Binder design against an inclusion body protein from Janthinobacterium

The target is an inclusion body protein from Janthinobacterium, with this sequence: MTYEKPWMKLAVHFDADQITNQLDYAFTSCDGSADPRHGPYMGGVHFQQGQHVYLEVNCCGSKAGGFTSFQIVDCCLVSVPQLTQIGPGIPTRYSLPSPFLQSVGATYQFPLDFESHLLPPDPELPELRRVRQEWKHNLDVGQSKGRWELAFIMTVRIIRGEQDLPELRVFSFDPEASVGGRAET

The starting design is a 68-residue minibinder: MNFTLEIYFEGDYIYVELTTPKGKPKFTQDLNDDDDDDDDPEKRLRRKLRIAFLMLAVMFRVVARSQR

Predicted starting complex, target first:
């Protein structure tokens, strides 16, 4: 898949056997560097105005445990606008409901249009099957500066051999996000 | 038609499972996640509870869609 510049890729990772709902995640910009505000205790991602945001979903699981693949059955972003002061002497106000143009108010429902790939085994972990699904669309970051608490929530069906009932898991992560240049602080 | 919602608290974890004729969606939330980037414990708890409520809402949406 060819990304249009300027782009940001959200890569999320989970283990089919993990107990918790927490997704491992990473944001990577088209200049090849990780977002420097992406850290476990700072928690921020900074989007450029007009940036294209792509999504990659990764799952690993035990071959001996029967892990075959996963199916995304629901995926959404929810944004909570934060109070933002645009400049000195200007009253503080909430950001727009969402940083993304495709959102409906404060929510975006991902079209479930993913391309699935079976990855080769990691030489250091040959017992794990790895599946990657790439979203066939992108989000577009708008022009309005602001800050948001984001919640990424994904519901998956985990596929393991023969099952009587679907194994459904809900996974999430909730970074803080901003739009606007660093020179504007 | 029988739907069962189970919510359990153990230490800093919430376990949620919704049992339906079409599946058993579930999640586990760590309310005191060590890799949380908040520096305020009350703000961190609020965020973790908020996302737990959102995940629960999504579980019901998924179930509602599957009932047609």

All structures and binding changes described here are computer predictions, not laboratory measurements.

The first step is Phe27Glu, and the predicted binding verdict is strongly unfavorable. Phe27, on the binder's third strand, rests against the target's Val170, whereas the glutamate variant cannot be placed reliably on the target. A charged carboxylate is probably a poor replacement for an aromatic ring beside this nonpolar side chain. The starting sequence remains the working design.

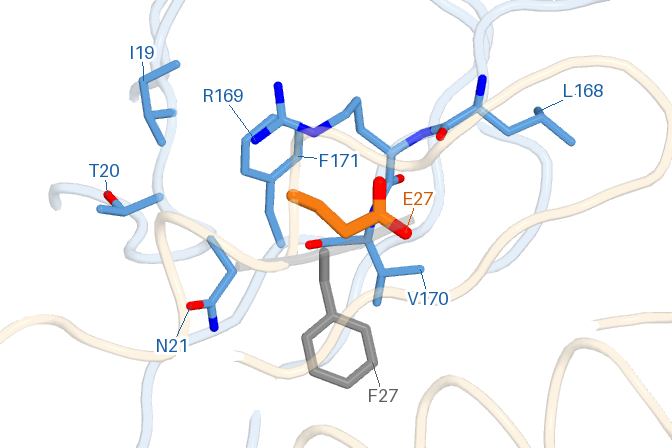
Phe27Glu laid onto the earlier design's pose near target Asn21 and Val170, with the old side chain gray, the new one orange and target residues blue. These views use one predicted model apiece and draw its polar contacts as dashes; some don't hold up in repeat predictions, and the text doesn't count them.

For binding to the target, Phe27Met + Leu54Gln is predicted to be highly detrimental. The pair replaces the ring that meets target Val170 and puts a polar amide on the binder's helix, where Leu54 lies against target Val78 and Ile153. No dependable binding arrangement emerges. Either mutation could cost hydrophobic contact, so neither can be blamed alone, and both are dropped.

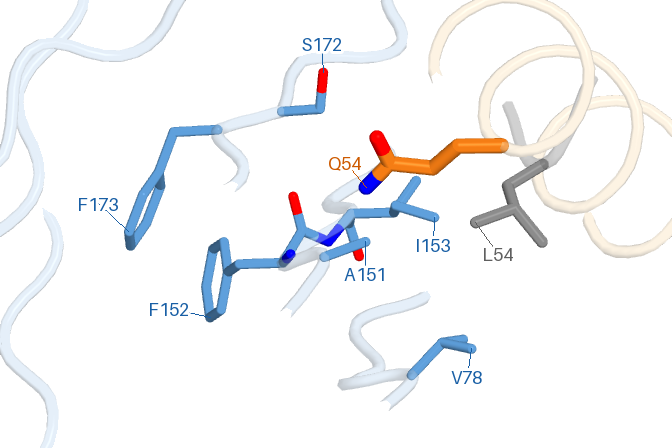
Leu54Gln laid onto the earlier design's pose, near target Val78, Ala151 and Ile153.

Lys26Ile is expected to weaken binding to the target sharply. The binder's Lys26 forms backbone hydrogen bonds with target Leu168 and Val170 and leans on Arg169. With isoleucine, the binder's placement becomes uncertain. Isoleucine can make the same backbone bonds in principle, so the contacts do not readily explain the loss. Lys26 stays.

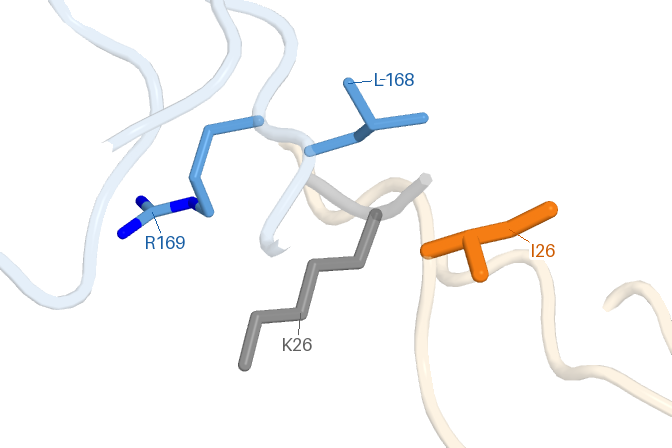
Lys26Ile laid onto the earlier design's pose, beside target Leu168 and Arg169.

Looking at Pro25Ala, the computed verdict is favorable. Both side chains touch target Leu168, but the binder's neighboring Lys24 now gains a backbone hydrogen bond to that residue, while its Lys48 loses a salt bridge to target Asp174. Proline restricts the backbone, and removing it plausibly lets the binder's strand pair better with the target's. Ala25 enters the working design.

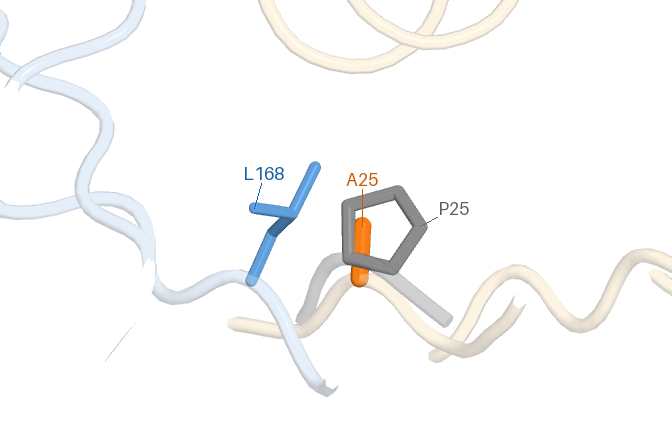
Pro25Ala next to target Leu168.

Val58Lys is predicted to be very detrimental to binding. On the binder's helix, Val58 sits against target Asp74 and Ile153, and the lysine variant finds no reliable position on the target. Although a nearby aspartate might seem to invite a positive charge, this spot probably suits a compact nonpolar side chain better than a long charged one. Val58 is retained.

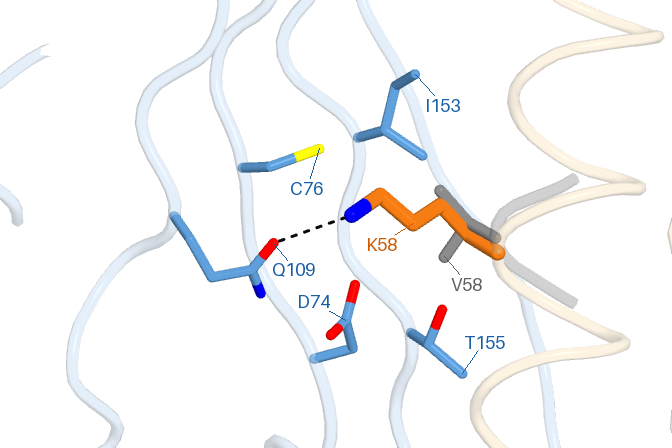
Val58Lys among target Asp74, Cys76, Ile153 and Thr155.

Lys22Asp + Ile51Ala greatly weakens modelled binding, leaving the arrangement of the complex in doubt. Lys22, in a binder loop, only grazes target Leu165 and Pro166, while Ile51 on the helix covers target Ala151, Ser172 and Asp174. Shrinking that well-engaged side chain is the likelier cause, but the accompanying charge reversal cannot be excluded. Neither mutation is kept.

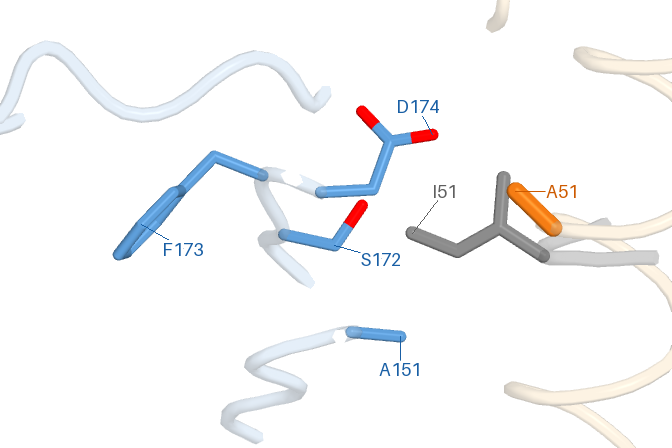
Ile51Ala facing target Ala151, Ser172, Phe173 and Asp174.

For Thr28Val, the predicted verdict is strongly favorable. In the working design, the binder's Thr28 offers a backbone hydrogen bond to target Asn21. Valine keeps it and adds contact with target Ile19 and Thr20, which threonine touched in the starting design but no longer holds. Exchanging a hydroxyl for a methyl preserves the branched, strand-friendly shape and probably suits Ile19 better.

The change also reaches other binder residues. Tyr13 meets target Ile19, Arg47 gains a hydrogen bond to the backbone of target Asp174, and Ile51 shifts from Asp174 to target Ile153, while Gln29 loses its hydrogen bond to target Asn21. Val28 is carried forward.

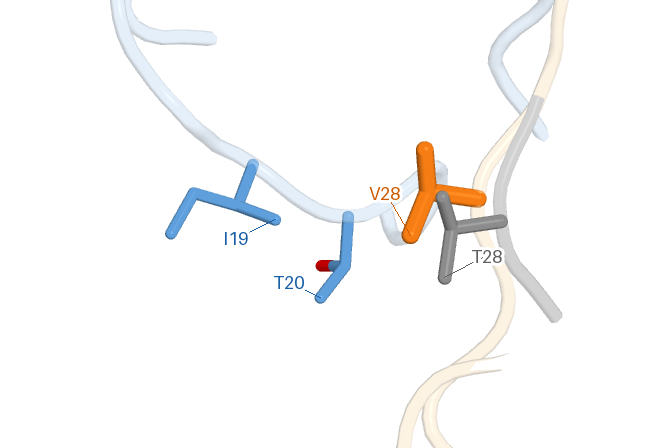
Thr28Val alongside target Ile19 and Thr20.

For binding to the target, Lys43Tyr is computed to be neutral. The binder's Lys43, on the helix, forms a salt bridge with target Glu176. Tyrosine instead hydrogen-bonds to both Glu176 and Glu149, and the binder's Lys24 loses a backbone bond to target Pro166. These acidic residues appear to accept a neutral donor about as well as a positive charge. The working design keeps lysine.

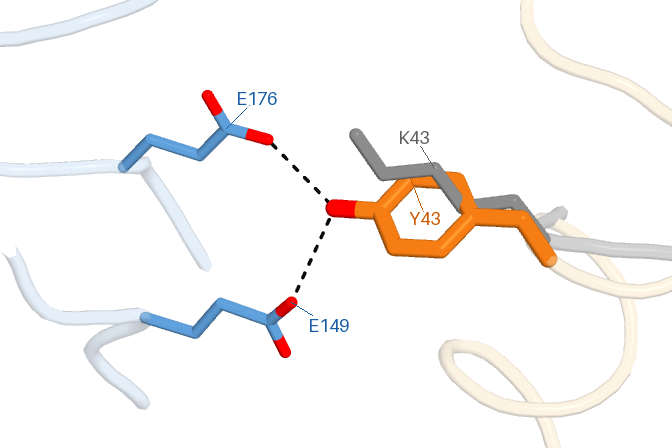
Lys43Tyr with target Glu149 and Glu176.

Gln29Ile leaves predicted binding essentially unchanged. Either side chain at this binder strand position only brushes target Asn21, so the added hydrophobic surface has little to cover. The variant also loses the backbone bond from binder Lys24 to target Pro166 and a salt bridge from binder Lys26 to target Glu167, at no evident cost. It is not adopted.

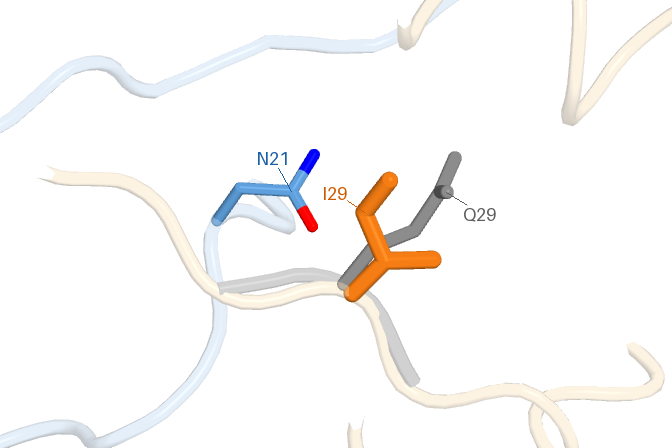
Gln29Ile near target Asn21.

Looking at Gly23Phe + Ala25Ile, the modelled verdict is favorable. In the working design, Gly23 and Ala25 hardly reach target Pro166 and Leu168, respectively. Phe23 now lies against both, and Ile25 spans target Leu168 and Val170. Larger nonpolar side chains along the strand probably cover this hydrophobic stretch more fully, though their separate contributions are unknown. The binder's Met59 loses contact with Val170, and its Lys26 loses the salt bridge to Glu167. Both mutations join the working design.

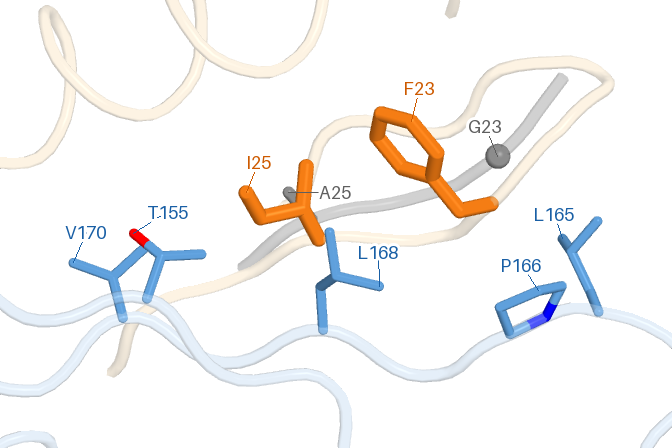
Gly23Phe + Ala25Ile beside target Pro166, Leu168 and Val170.

Lys26Ser is expected to be neutral for binding. Serine keeps the backbone hydrogen bonds to target Leu168 and Val170 and gives up the contact with Arg169, which therefore seems dispensable. The earlier isoleucine result may reflect a problem with a branched, nonpolar side chain here, although it arose before the strand was improved. Lys26 remains.

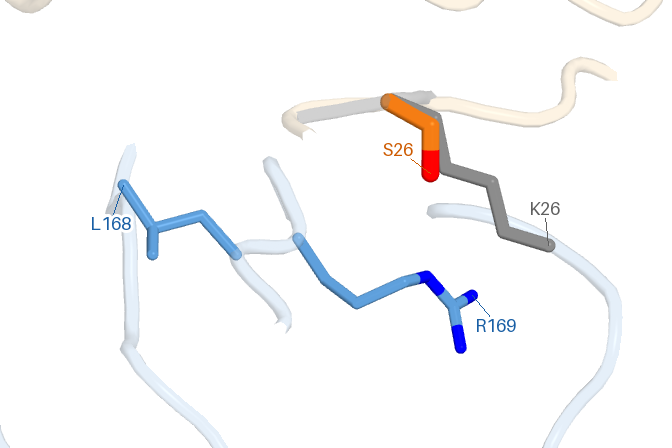
Lys26Ser beside target Leu168 and Arg169.

Asp34Lys makes no appreciable difference to predicted binding. The position lies in the binder's aspartate-rich loop, and neither residue holds a lasting contact with the target. That probably explains why even a charge reversal is tolerated. The working design keeps Asp34.

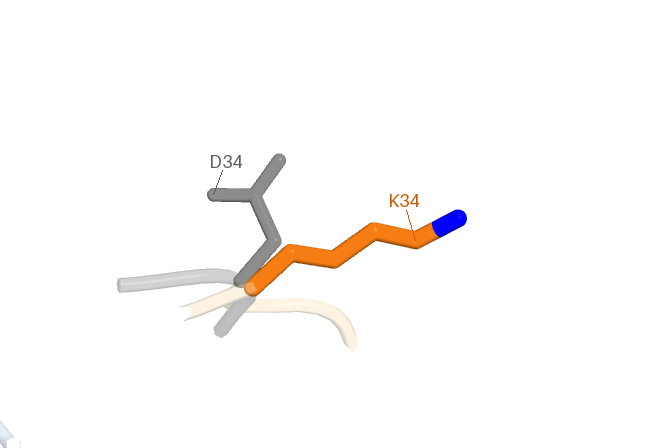
Asp34Lys, with no target residue close enough to be drawn.

Looking at Gln29Ile again, now with Phe23 and Ile25 present, the computed verdict is neutral. Isoleucine, like glutamine, still only skims target Asn21. Filling out the other end of the strand has apparently given this position no larger role, and Gln29 stays.

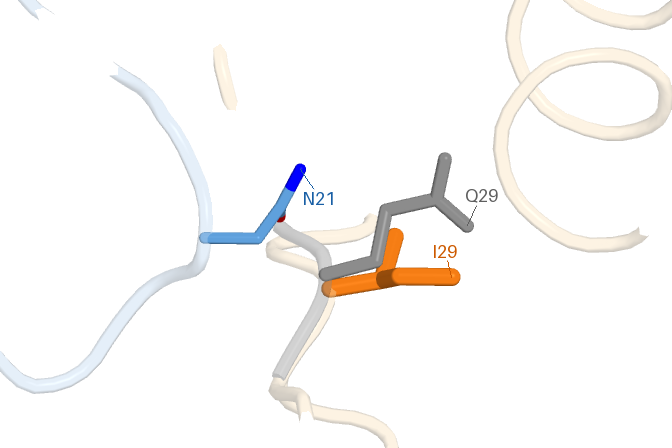
Gln29Ile and the neighboring target Asn21.

For binding to the target, Lys22Gly is predicted to be neutral. With or without a side chain, this binder loop residue makes only glancing contact with target Leu165 and Pro166. The lysine thus seems unnecessary, which points toward Ile51Ala as the trouble in the earlier pair without proving aspartate harmless here. The mutation is not carried forward.

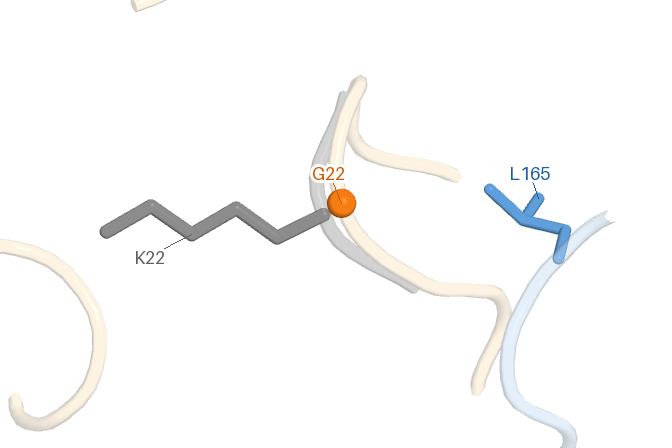
Lys22Gly near target Leu165.

Phe27Tyr substantially weakens computed binding. The ring leaves target Val170 and lies against Asn21 instead. The binder's helix contacts change too: Ile51 loses target Ala151, Ile153 and Ser172 and touches Asp174, while Met55 picks up Ile153. The added hydroxyl probably does not fit where phenylalanine sits, displacing the ring and disturbing the helix. Together with the glutamate result, this suggests a site that dislikes polar groups. Phe27 is retained.

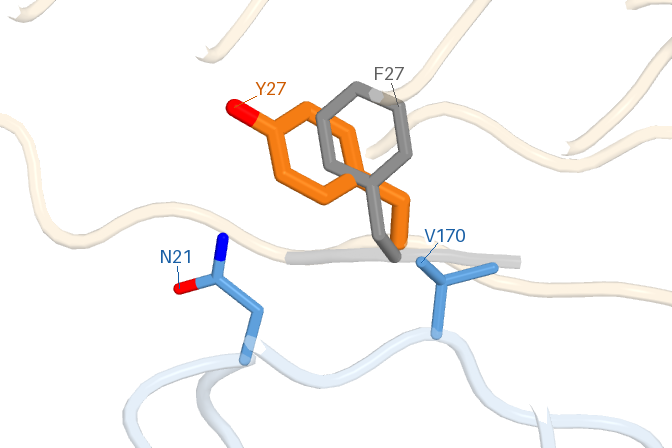
Phe27Tyr with target Asn21 and Val170.

For Ile51Leu, the predicted binding verdict is neutral. The binder's isoleucine contacts target Ala151, Ile153 and Ser172, whereas leucine keeps Ser172 and trades the others for Asp174. A nonpolar side chain of the same size seems sufficient even with different branching. Ile51 stays in the working design.

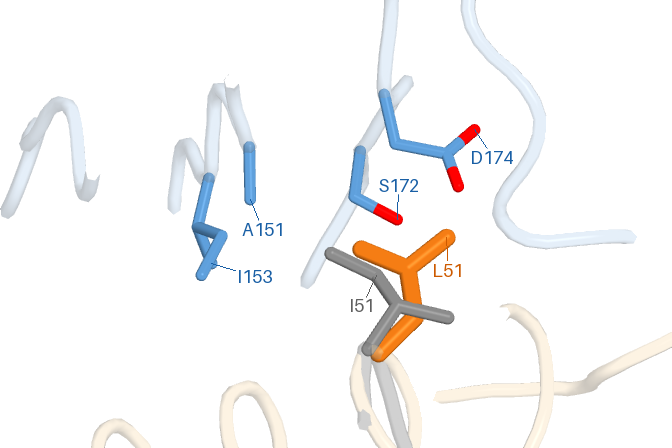
Ile51Leu among target Ala151, Ile153, Ser172 and Asp174.

Lys24Arg is expected to be neutral for binding to the target. Arginine preserves the binder strand's backbone hydrogen bonds to target Pro166 and Leu168 and adds contact with Leu165, without clear benefit. This position probably contributes mainly through its backbone, and lysine is kept.

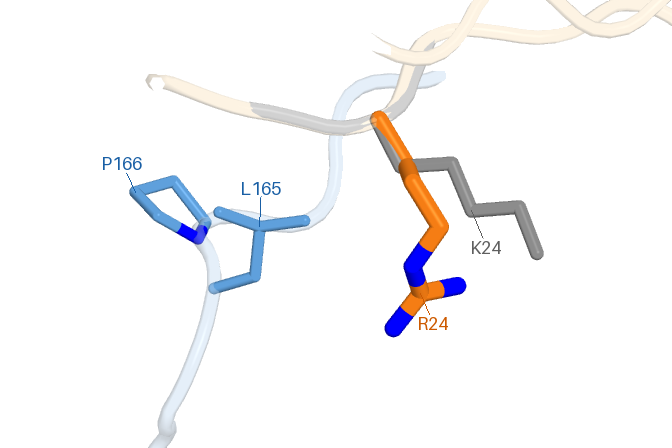
Lys24Arg beside target Leu165 and Pro166.

The best design overall carries Gly23Phe + Pro25Ile + Thr28Val, with position 25 reached by way of alanine. It is predicted to bind far better than the starting design, and its interface is modelled with confidence. Its sequence is: MNFTLEIYFEGDYIYVELTTPKFKIKFVQDLNDDDDDDDDPEKRLRRKLRIAFLMLAVMFRVVARSQR

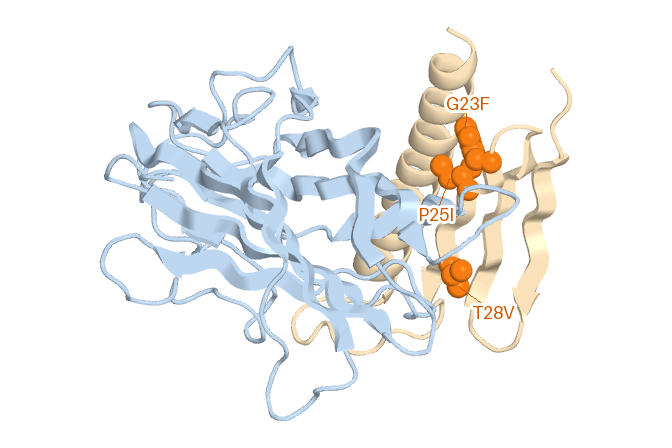
The whole final complex, with the target pale blue, the binder pale orange and the side chains that differ from the start shown as orange spheres.

The predictions favor a binder that pairs a strand with the target's backbone and lays a helix across the adjoining surface. On the strand, binder positions 24 and 26 hydrogen-bond to target Pro166, Leu168 and Val170, and position 28 to Asn21. The favored side chains are nonpolar: Phe23 and Ile25 together over target Pro166, Leu168 and Val170, Phe27 against Val170, and Val28 against Ile19 and Thr20, which the binder's Tyr13 also touches.

On the helix, the predictions favor isoleucine or leucine at 51 near target Ser172, and compact Val58 against Asp74 and Ile153. Leu54, Met55 and Val62 complete this nonpolar face, though none is tested alone. Around it, the binder's Arg47 pairs with target Asp174, Arg50 with Glu149, and Arg61 and Arg65 with Asp74. These arginines are untested but their pairings persist, while position 43 accepts lysine or tyrosine toward Glu176.

The predictions argue against proline at binder position 25, isoleucine at 26, glutamate or tyrosine at 27 and lysine at 58. Shrinking Ile51 or making Leu54 polar is also suspect, on the weaker evidence of paired mutations. Positions 22, 29 and 34 have little or no contact with the target, and the single mutations tried there bring no predicted gain.